Side-chain swaps in an antibody Fv against a Parabacteroides sigma factor

The target was an ECF-type RNA polymerase sigma factor from Parabacteroides, possibly a single domain of it. The site was a largely helical surface mixing exposed hydrophobic side chains with polar and basic ones.

Target sequence: MASDNKIIELIKQGDIAAFNTLFKSVYLQLYIHCRKFIPAPEDAKDILQNVFLRFWEKRENIDIHTSLNAYLYRAIQNECLNYLRSTGTPYLISHN

Starting Fv: VH: QITLKESGPTLVKPTQTLTLTCTFSGFSLSTSGVIISWIRQPPGKALEWLALILWDGEKGNNPSLKSRLTVTKDTSKNQVVLTMTNMDPVDTATYYCARALSLNGFDYWGQGTLVTVSS VL: DIQMTQSPSSLSTSVGDRVTITCRASQGIISFLAWYQQKPGKAPKLLIYEASSLQSGVASRFSGSGSGTDFTFTISSLQPEDVATYFCQQLRSLPYTFGQGTKLEIK

Here is the predicted structure of the unmutated complex.
């Protein structure tokens, strides 16, 4: 989408305000998704922080073909699955 | 069995603060995944999402309303409270509270309460 | 904000007909879309969530499909009790915006 591309371009240029705007706009959505898998609020917040930090650090090399929201959602889901594997928590992830 | 009901004033003067209470039964706010939202519908217009509060106390607000909105909860009373400052006639609407489990859409709604803002 | 555009704004058709309503998002929302039915003077009723999942207790004649930006809501065979206004809502990004609605009538 046009607004996703504009925000991504600003972030790639090192625009911290654009990055903070993105973070605020999708934080709650991603937090709610993460909490489906992660029972402890602080662990879910750590996962979100790590995903956004990694996104910022790799911003110049990110190749997003579909949408920024889809990229972030998948990154959160992957980190949640890694957390569950590392803790041995018995949880069945609904696929699709 | 699950019910929600909005209560509060039906007439508010411009600049006043609106306080609405959502009282619900048949579920607990402490249940993981429970979300309570406030949503309004001006007469003859589209629904507008206002704010939410999660089971663990995290909150979200509609950015277009800036910091006019505050949502709080009282789990022991099965209540969620919306406070909206600096009311204006354009805020005239039916106000709903609604429940979601995660982001699966809002599966239970209160009947709504019409709030009229006029002098 | 993600804008949700519904088509058509109103629709008049016969009992037994197939009804199709579309909803387009201004940005990609994956499948985080819900469909609601609203009758006059009543609160909305959730029909479909995550674009295609039928809510418990909802008749099987209702269905949804799509992903990304383009979504379709279908009533396979219109019944008299289906006269209502139908709304989509995206639940991907704050604020969780609604479409303007489609008013469905029986001619």
């Amino acid at each position: 989408m046009a607004s996703d591309n504009k925000i991504i371009e600003l972030i790639k240029q090192g625009d911290i305000a654009a990055f903070n705007t993105l973070f605020k706009s999708v934080y709650l959505q991603l937090y709610i998704h993460c909490r489906k898998f992660i029972p402890a609020p602080e662990d879910a917040k750590d996962i979100l922080q790590n995903v956004f930090l990694r996104f910022w650090e790799k911003r110049e090399n990110i190749d997003i073909h579909t949408s920024l929201n889809a990229y972030l959602y998948r990154a959160i889901q992957n980190e949640c699955l890694n957390y569950l594997r590392s803790t041995g928590t018995p949880y069945l992830i609904s696929h699709n | 069995q699950i019910t929600l009901k909005e209560s509060g004033p039906t007439l508010v003067k411009p600049t006043q603060t609106l306080t609405l209470t959502c009282t619900f039964s048949g579920f607990s706010l402490s249940t993981s995944g429970v979300i309570i939202s406030w949503i309004r519908q001006p007469p003859g217009k589209a629904l507008e999402w206002l704010a939410l509060i999660l089971w663990d106390g995290e909150k979200g607000n509609n950015p277009s309303l800036k910091s006019r909105l505050t949502v709080t909860k009282d789990t022991s009373k099965n209540q969620v409270v919306l406070t909206m400052t600096n009311m204006d006639p354009v805020d005239t609407a039916t106000y709903y509270c609604a429940r979601a489990l995660s982001l699966n859409g809002f599966d239970y709604w209160g009947q709504g309460t019409l709030v009229t803002v006029s002098s | 904000d993600i804008q949700m555009t519904q088509s058509p704004s109103s629709l008049s058709t016969s009992v037994g007909d197939r009804v199709t309503i579309t909803c387009r998002a201004s940005q990609g929302i994956i499948s985080f879309l819900a469909w609601y039915q609203q009758k006059p003077g009543k609160a909305p009723k959730l029909l479909i969530y995550e674009a295609s999942s039928l809510q418990s207790g909802v008749a099987s004649r209702f269905s949804g499909s799509g992903s990304g930006t383009d979504f379709t809501f279908t009533i396979s065979s219109l019944q008299p009790e289906d006269v209502a206004t139908y709304f989509c809502q995206q639940l991907r990004s704050l604020p969780y915006t609604f479409g303007q609605g489609t008013k469905l009538e029986i001619k």

All structures and effects on binding described here were computed from models of the complex, and none was measured. Numbering runs sequentially along each chain. Binder residues carry VH or VL, and unprefixed residues belong to the target. Each candidate was built on the baseline, the best design up to that point, and compared with it.

The first candidate was VH L103T, in CDR-H3, where the leucine had rested against I32. Once modelled, the swap was expected to help greatly, and it became the baseline. The threonine made no lasting contact, but the Fv shifted. VH S32 and the backbone of VH G33 gained hydrogen bonds to the R35 backbone, VH L52 moved from L28 to I32, and VH W55 eased off R35. The smaller residue probably let the heavy chain settle into a better position.

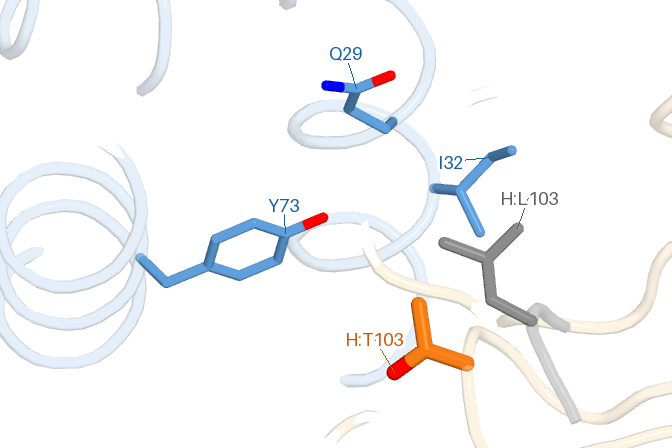
VH L103T near target Q29, I32 and Y73, with the old side chain gray, the new one orange and target residues blue. Throughout, dashed lines are the polar contacts of just the one model drawn; the text counts only contacts that most of the models share.

VH W55G removed a CDR-H2 tryptophan that now only grazed R35 and P41. This was expected to help and was carried forward. The glycine had no steady partner, so the contacts did not explain the gain. Shedding a bulky, little-used ring may have relaxed the loop.

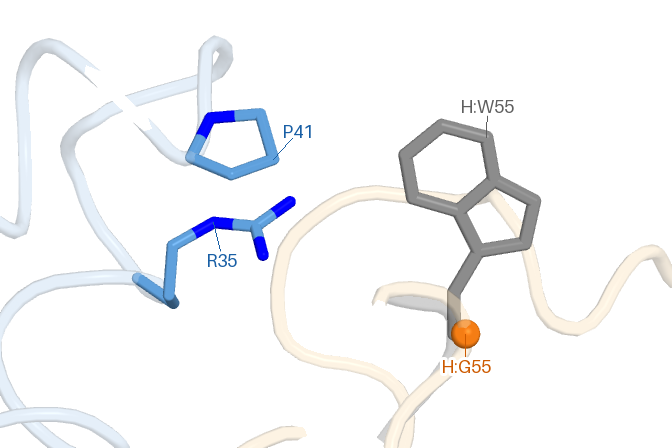
VH W55G beside target R35 and P41.

In the same loop, VH E58S replaced a glutamate that lay against Y31 and formed a salt bridge with K45. Little change was expected, and the baseline stood. Serine kept the Y31 contact without the charge pair, suggesting that this salt bridge added little, as is common for those exposed to water.

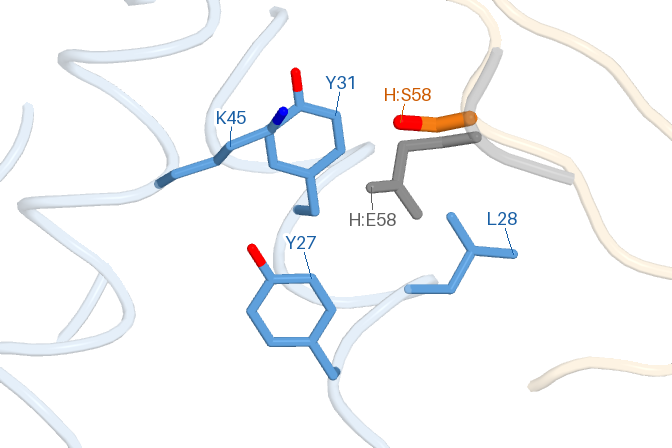
VH E58S with target Y27, L28, Y31 and K45.

VL L94Y changed a CDR-L3 leucine whose side chain met L28 and whose backbone hydrogen-bonded to Q29. The swap was expected to hurt badly and was dropped. Tyrosine still reached L28, but the bond to Q29 was gone, perhaps because the larger ring displaced the backbone.

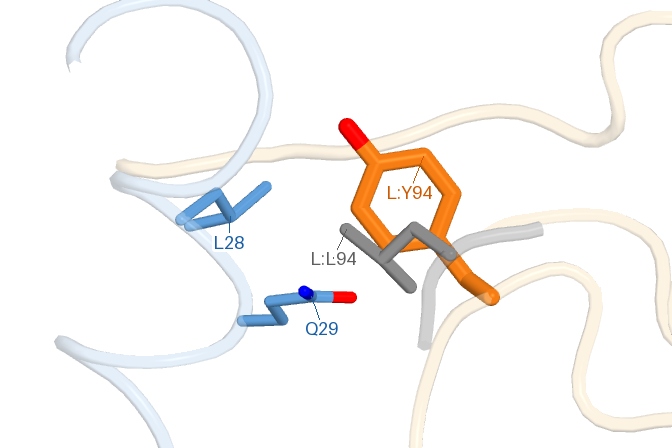
VL L94Y beside target L28 and Q29.

The next candidate, VH L52M, altered the CDR-H2 leucine that sat against I32. It was expected to hurt, so leucine stayed. Methionine touched both L28 and I32, so the contacts alone did not account for the loss. A compact, branched side chain may have fitted better than a longer, flexible one.

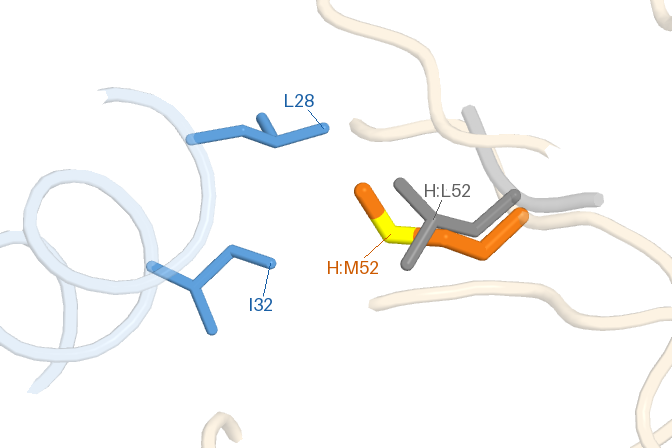
VH L52M with target L28 and I32.

VL L94D put an acid in place of the leucine that contacted L28 and bonded through its backbone to Q29. This was expected to hurt severely, and the baseline was retained. Aspartate only brushed those two residues, and VH N104 lost a hydrogen bond to K36, although VH L52 picked up L28. A short, charged group was probably a poor partner for hydrophobic L28. Both replacements for VL L94 lost the Q29 bond, suggesting that leucine's shape helped position the loop.

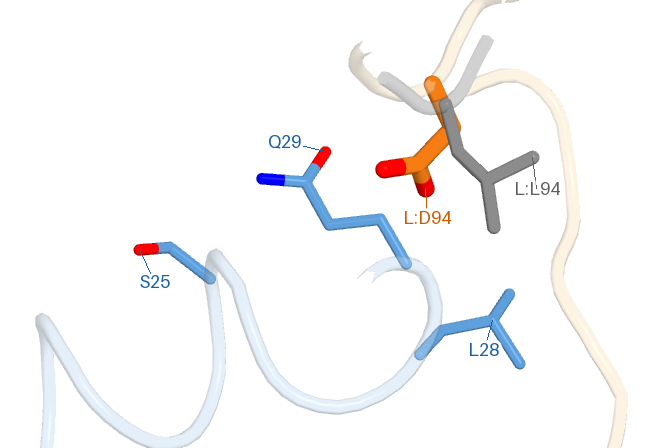
VL L94D near target S25, L28 and Q29.

In CDR-L1, VL S31N exchanged a serine that had no persistent contact with the target. The expected effect was negligible, and the swap was not kept. Asparagine found no partner either, which likely explained the indifference.

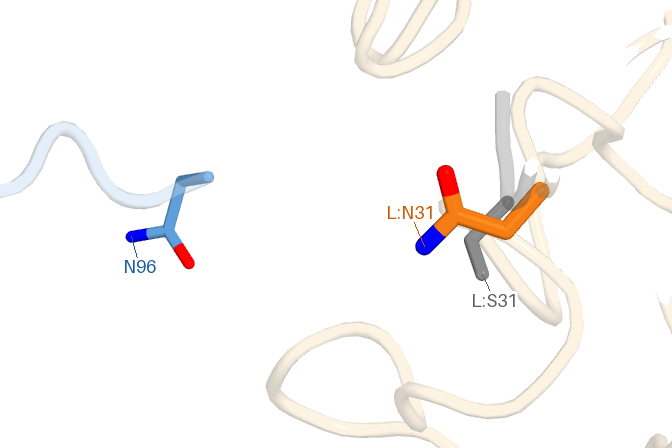
VL S31N with target N96.

Next door, VL I30L rearranged the branching of a side chain that leaned on Y73. Predicted binding stayed about level, leaving the baseline as it was. Leucine touched A70 as well as Y73, but that added reach apparently counted for little.

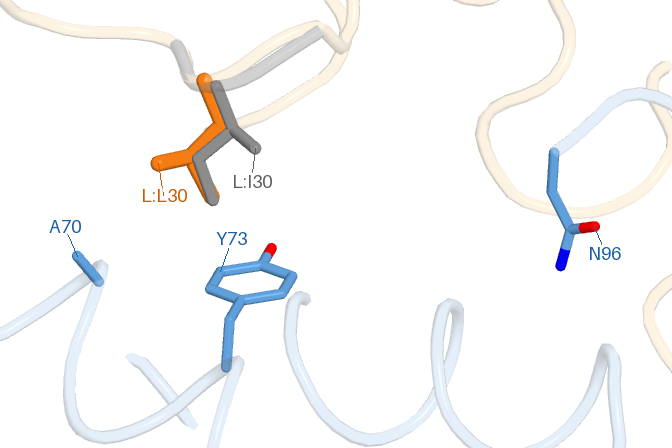
VL I30L near target A70, Y73 and N96.

One candidate combined VH S32T, VL I30M and VL R92S. VH S32, in CDR-H1, had hydrogen-bonded to the backbones of R35 and I38, and VL I30 had touched Y73. VL R92, in CDR-L3, had lain across N69 and Y73, with its backbone bonded to Y73. Together the swaps were expected to help, and all three entered the baseline.

VH T32 traded the serine's bonds for contact with P39, and VL M30 covered A70 and Y73. VL S92 kept the backbone bond and added a hydrogen bond to N69. Nearby, VL S93 also bonded to N69, and VL L94 settled against Q29. Removing the long arginine may have let CDR-L3 approach more closely, but no single swap could be credited.

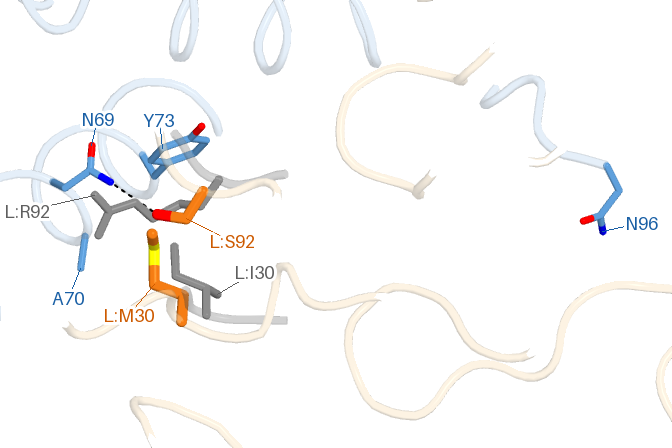
VL R92S and VL I30M with target N69, A70, Y73 and N96.

VL Y96E replaced a CDR-L3 tyrosine that made only glancing contact with I32. It was expected to hurt and was set aside. Glutamate had no stable contact with the target. The ring may have supported the neighboring loops, or a charge may have been costly near hydrophobic I32.

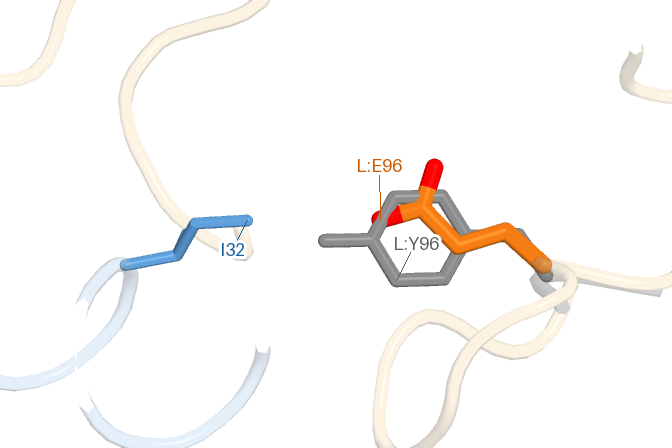
VL Y96E near target I32.

Also in CDR-L3, VL L91E changed a leucine that just skimmed Y73. The swap was expected neither to help nor to hurt, and leucine remained. The glutamate's backbone bonded to Q29, and VL Y96 both touched and bonded to that residue, while VL L94 lost its own bond there. These changes around Q29 plausibly cancelled out.

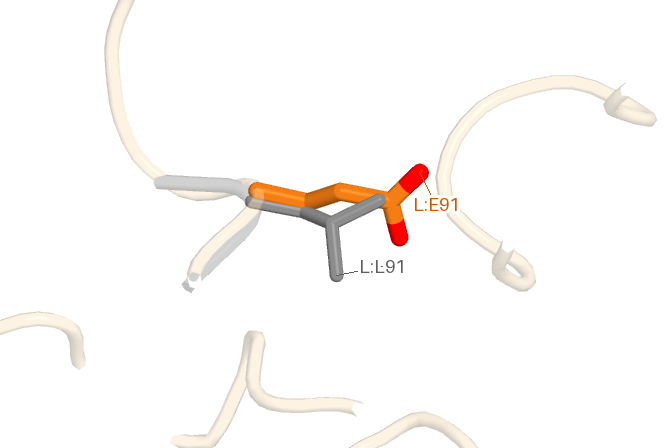
VL L91E, with no target residue close enough to be drawn.

VL L91Q substituted a neutral amide for the same leucine at the edge of Y73. No real difference was expected, and the baseline held. Glutamine was just as loosely engaged with Y73, and the bond from VH N104 to K36 disappeared. Taken together, the two variants suggested that binding in the models depended little on this side chain.

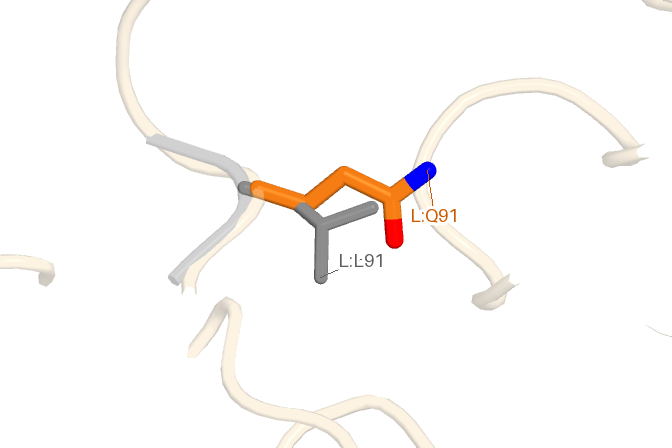
VL L91Q, with no target residue within drawing range.

Another candidate carried VH I35F, VH S102W and VL S93Q. VH I35, in CDR-H1, had scarcely reached I32. VH S102, in CDR-H3, had hydrogen-bonded to the I32 backbone and rested on K36, while VL S93 had bonded to N69. The combination was expected to hurt and was not adopted.

VH F35 pressed on I32, VH W102 spread over I32, R35 and K36, and VL Q93 met Q29. However, both serines' hydrogen bonds were lost, along with the bond from VH N104 to K36 and the contact between VL F32 and H33. Added bulk seemed not to repay the lost polar fit, though the swaps' separate effects were unknown.

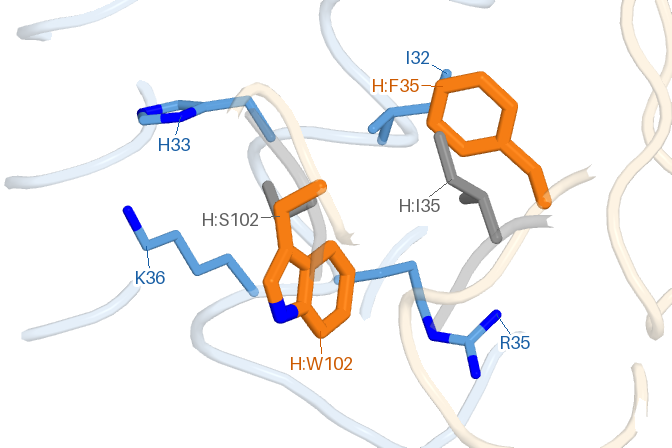
VH S102W and VH I35F with target I32, H33, R35 and K36.

In CDR-L2, VL S56H enlarged a serine that lightly touched N96. The expected outcome was essentially unchanged, so serine stayed. Histidine only grazed H95 and N96, at the end of the target chain, which was probably too mobile to offer much grip.

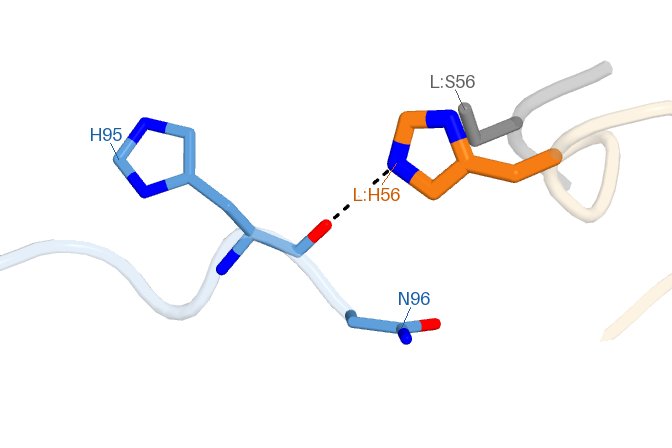
VL S56H beside target H95 and N96.

VL S92G removed the side chain of a serine that hydrogen-bonded to N69 and, through its backbone, to Y73. This was expected to be neutral and was not carried forward. Glycine bonded to both residues through its backbone, while VL S93 switched its bond from N69 to Q29. The main chain appeared able to do most of the work here.

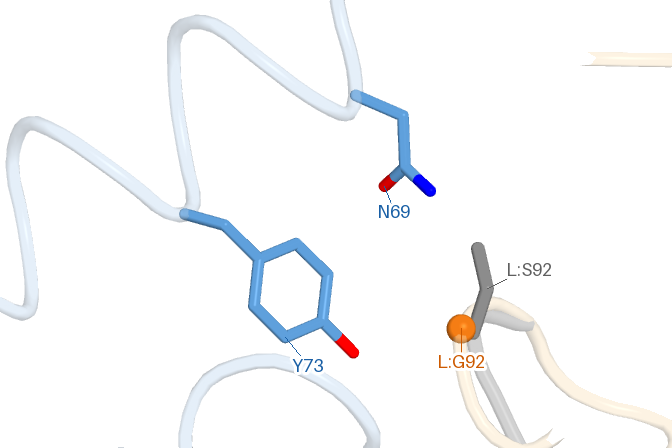
VL S92G with target N69 and Y73.

The best design overall carried VH S32T, VH W55G, VH L103T, VL I30M and VL R92S. It was predicted to bind far better than the starting Fv, and its interface was modelled with confidence.

Final Fv: VH: QITLKESGPTLVKPTQTLTLTCTFSGFSLSTTGVIISWIRQPPGKALEWLALILGDGEKGNNPSLKSRLTVTKDTSKNQVVLTMTNMDPVDTATYYCARALSTNGFDYWGQGTLVTVSS VL: DIQMTQSPSSLSTSVGDRVTITCRASQGIMSFLAWYQQKPGKAPKLLIYEASSLQSGVASRFSGSGSGTDFTFTISSLQPEDVATYFCQQLSSLPYTFGQGTKLEIK

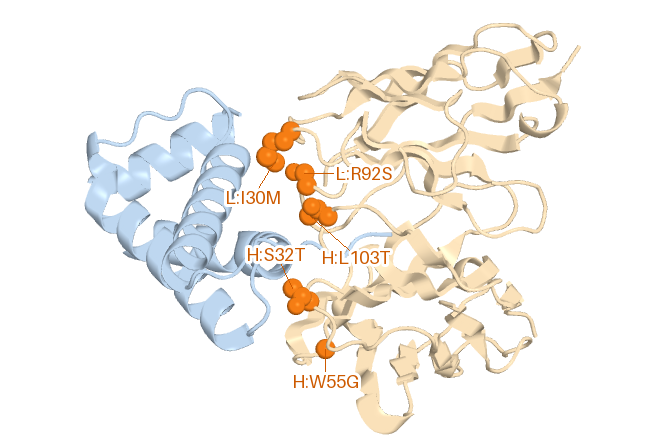
The whole final complex, with the target pale blue, the binder pale orange and side chains that differ from the start as orange spheres.

Against this target, the predictions favored moderately sized hydrophobic residues on the patch formed by L28, Y31 and I32, supplied by VL L94, VH L52 and VH L54. VL M30 and VL F32 provided a second hydrophobic contact around Y73. Acids met the basic residues, with VH D56 at R35 and VL E50 at K36, although neither was varied. Small residues supplied close hydrogen bonds: VH G33 and VH S102 to the target backbone, and VL S92 and VL S93 to N69.

The predictions also favored less bulk at VH 103 and VH 55, and tolerated the alternatives tried singly at VH 58 and VL 30, 31, 56, 91 and 92. They argued against tyrosine or aspartate at VL 94, methionine at VH 52, glutamate at VL 96, and enlarging VH 35, VH 102 and VL 93 together. Touching more of the target was not enough in these models, which seemed to prefer side chains that let the loops sit close and form hydrogen bonds.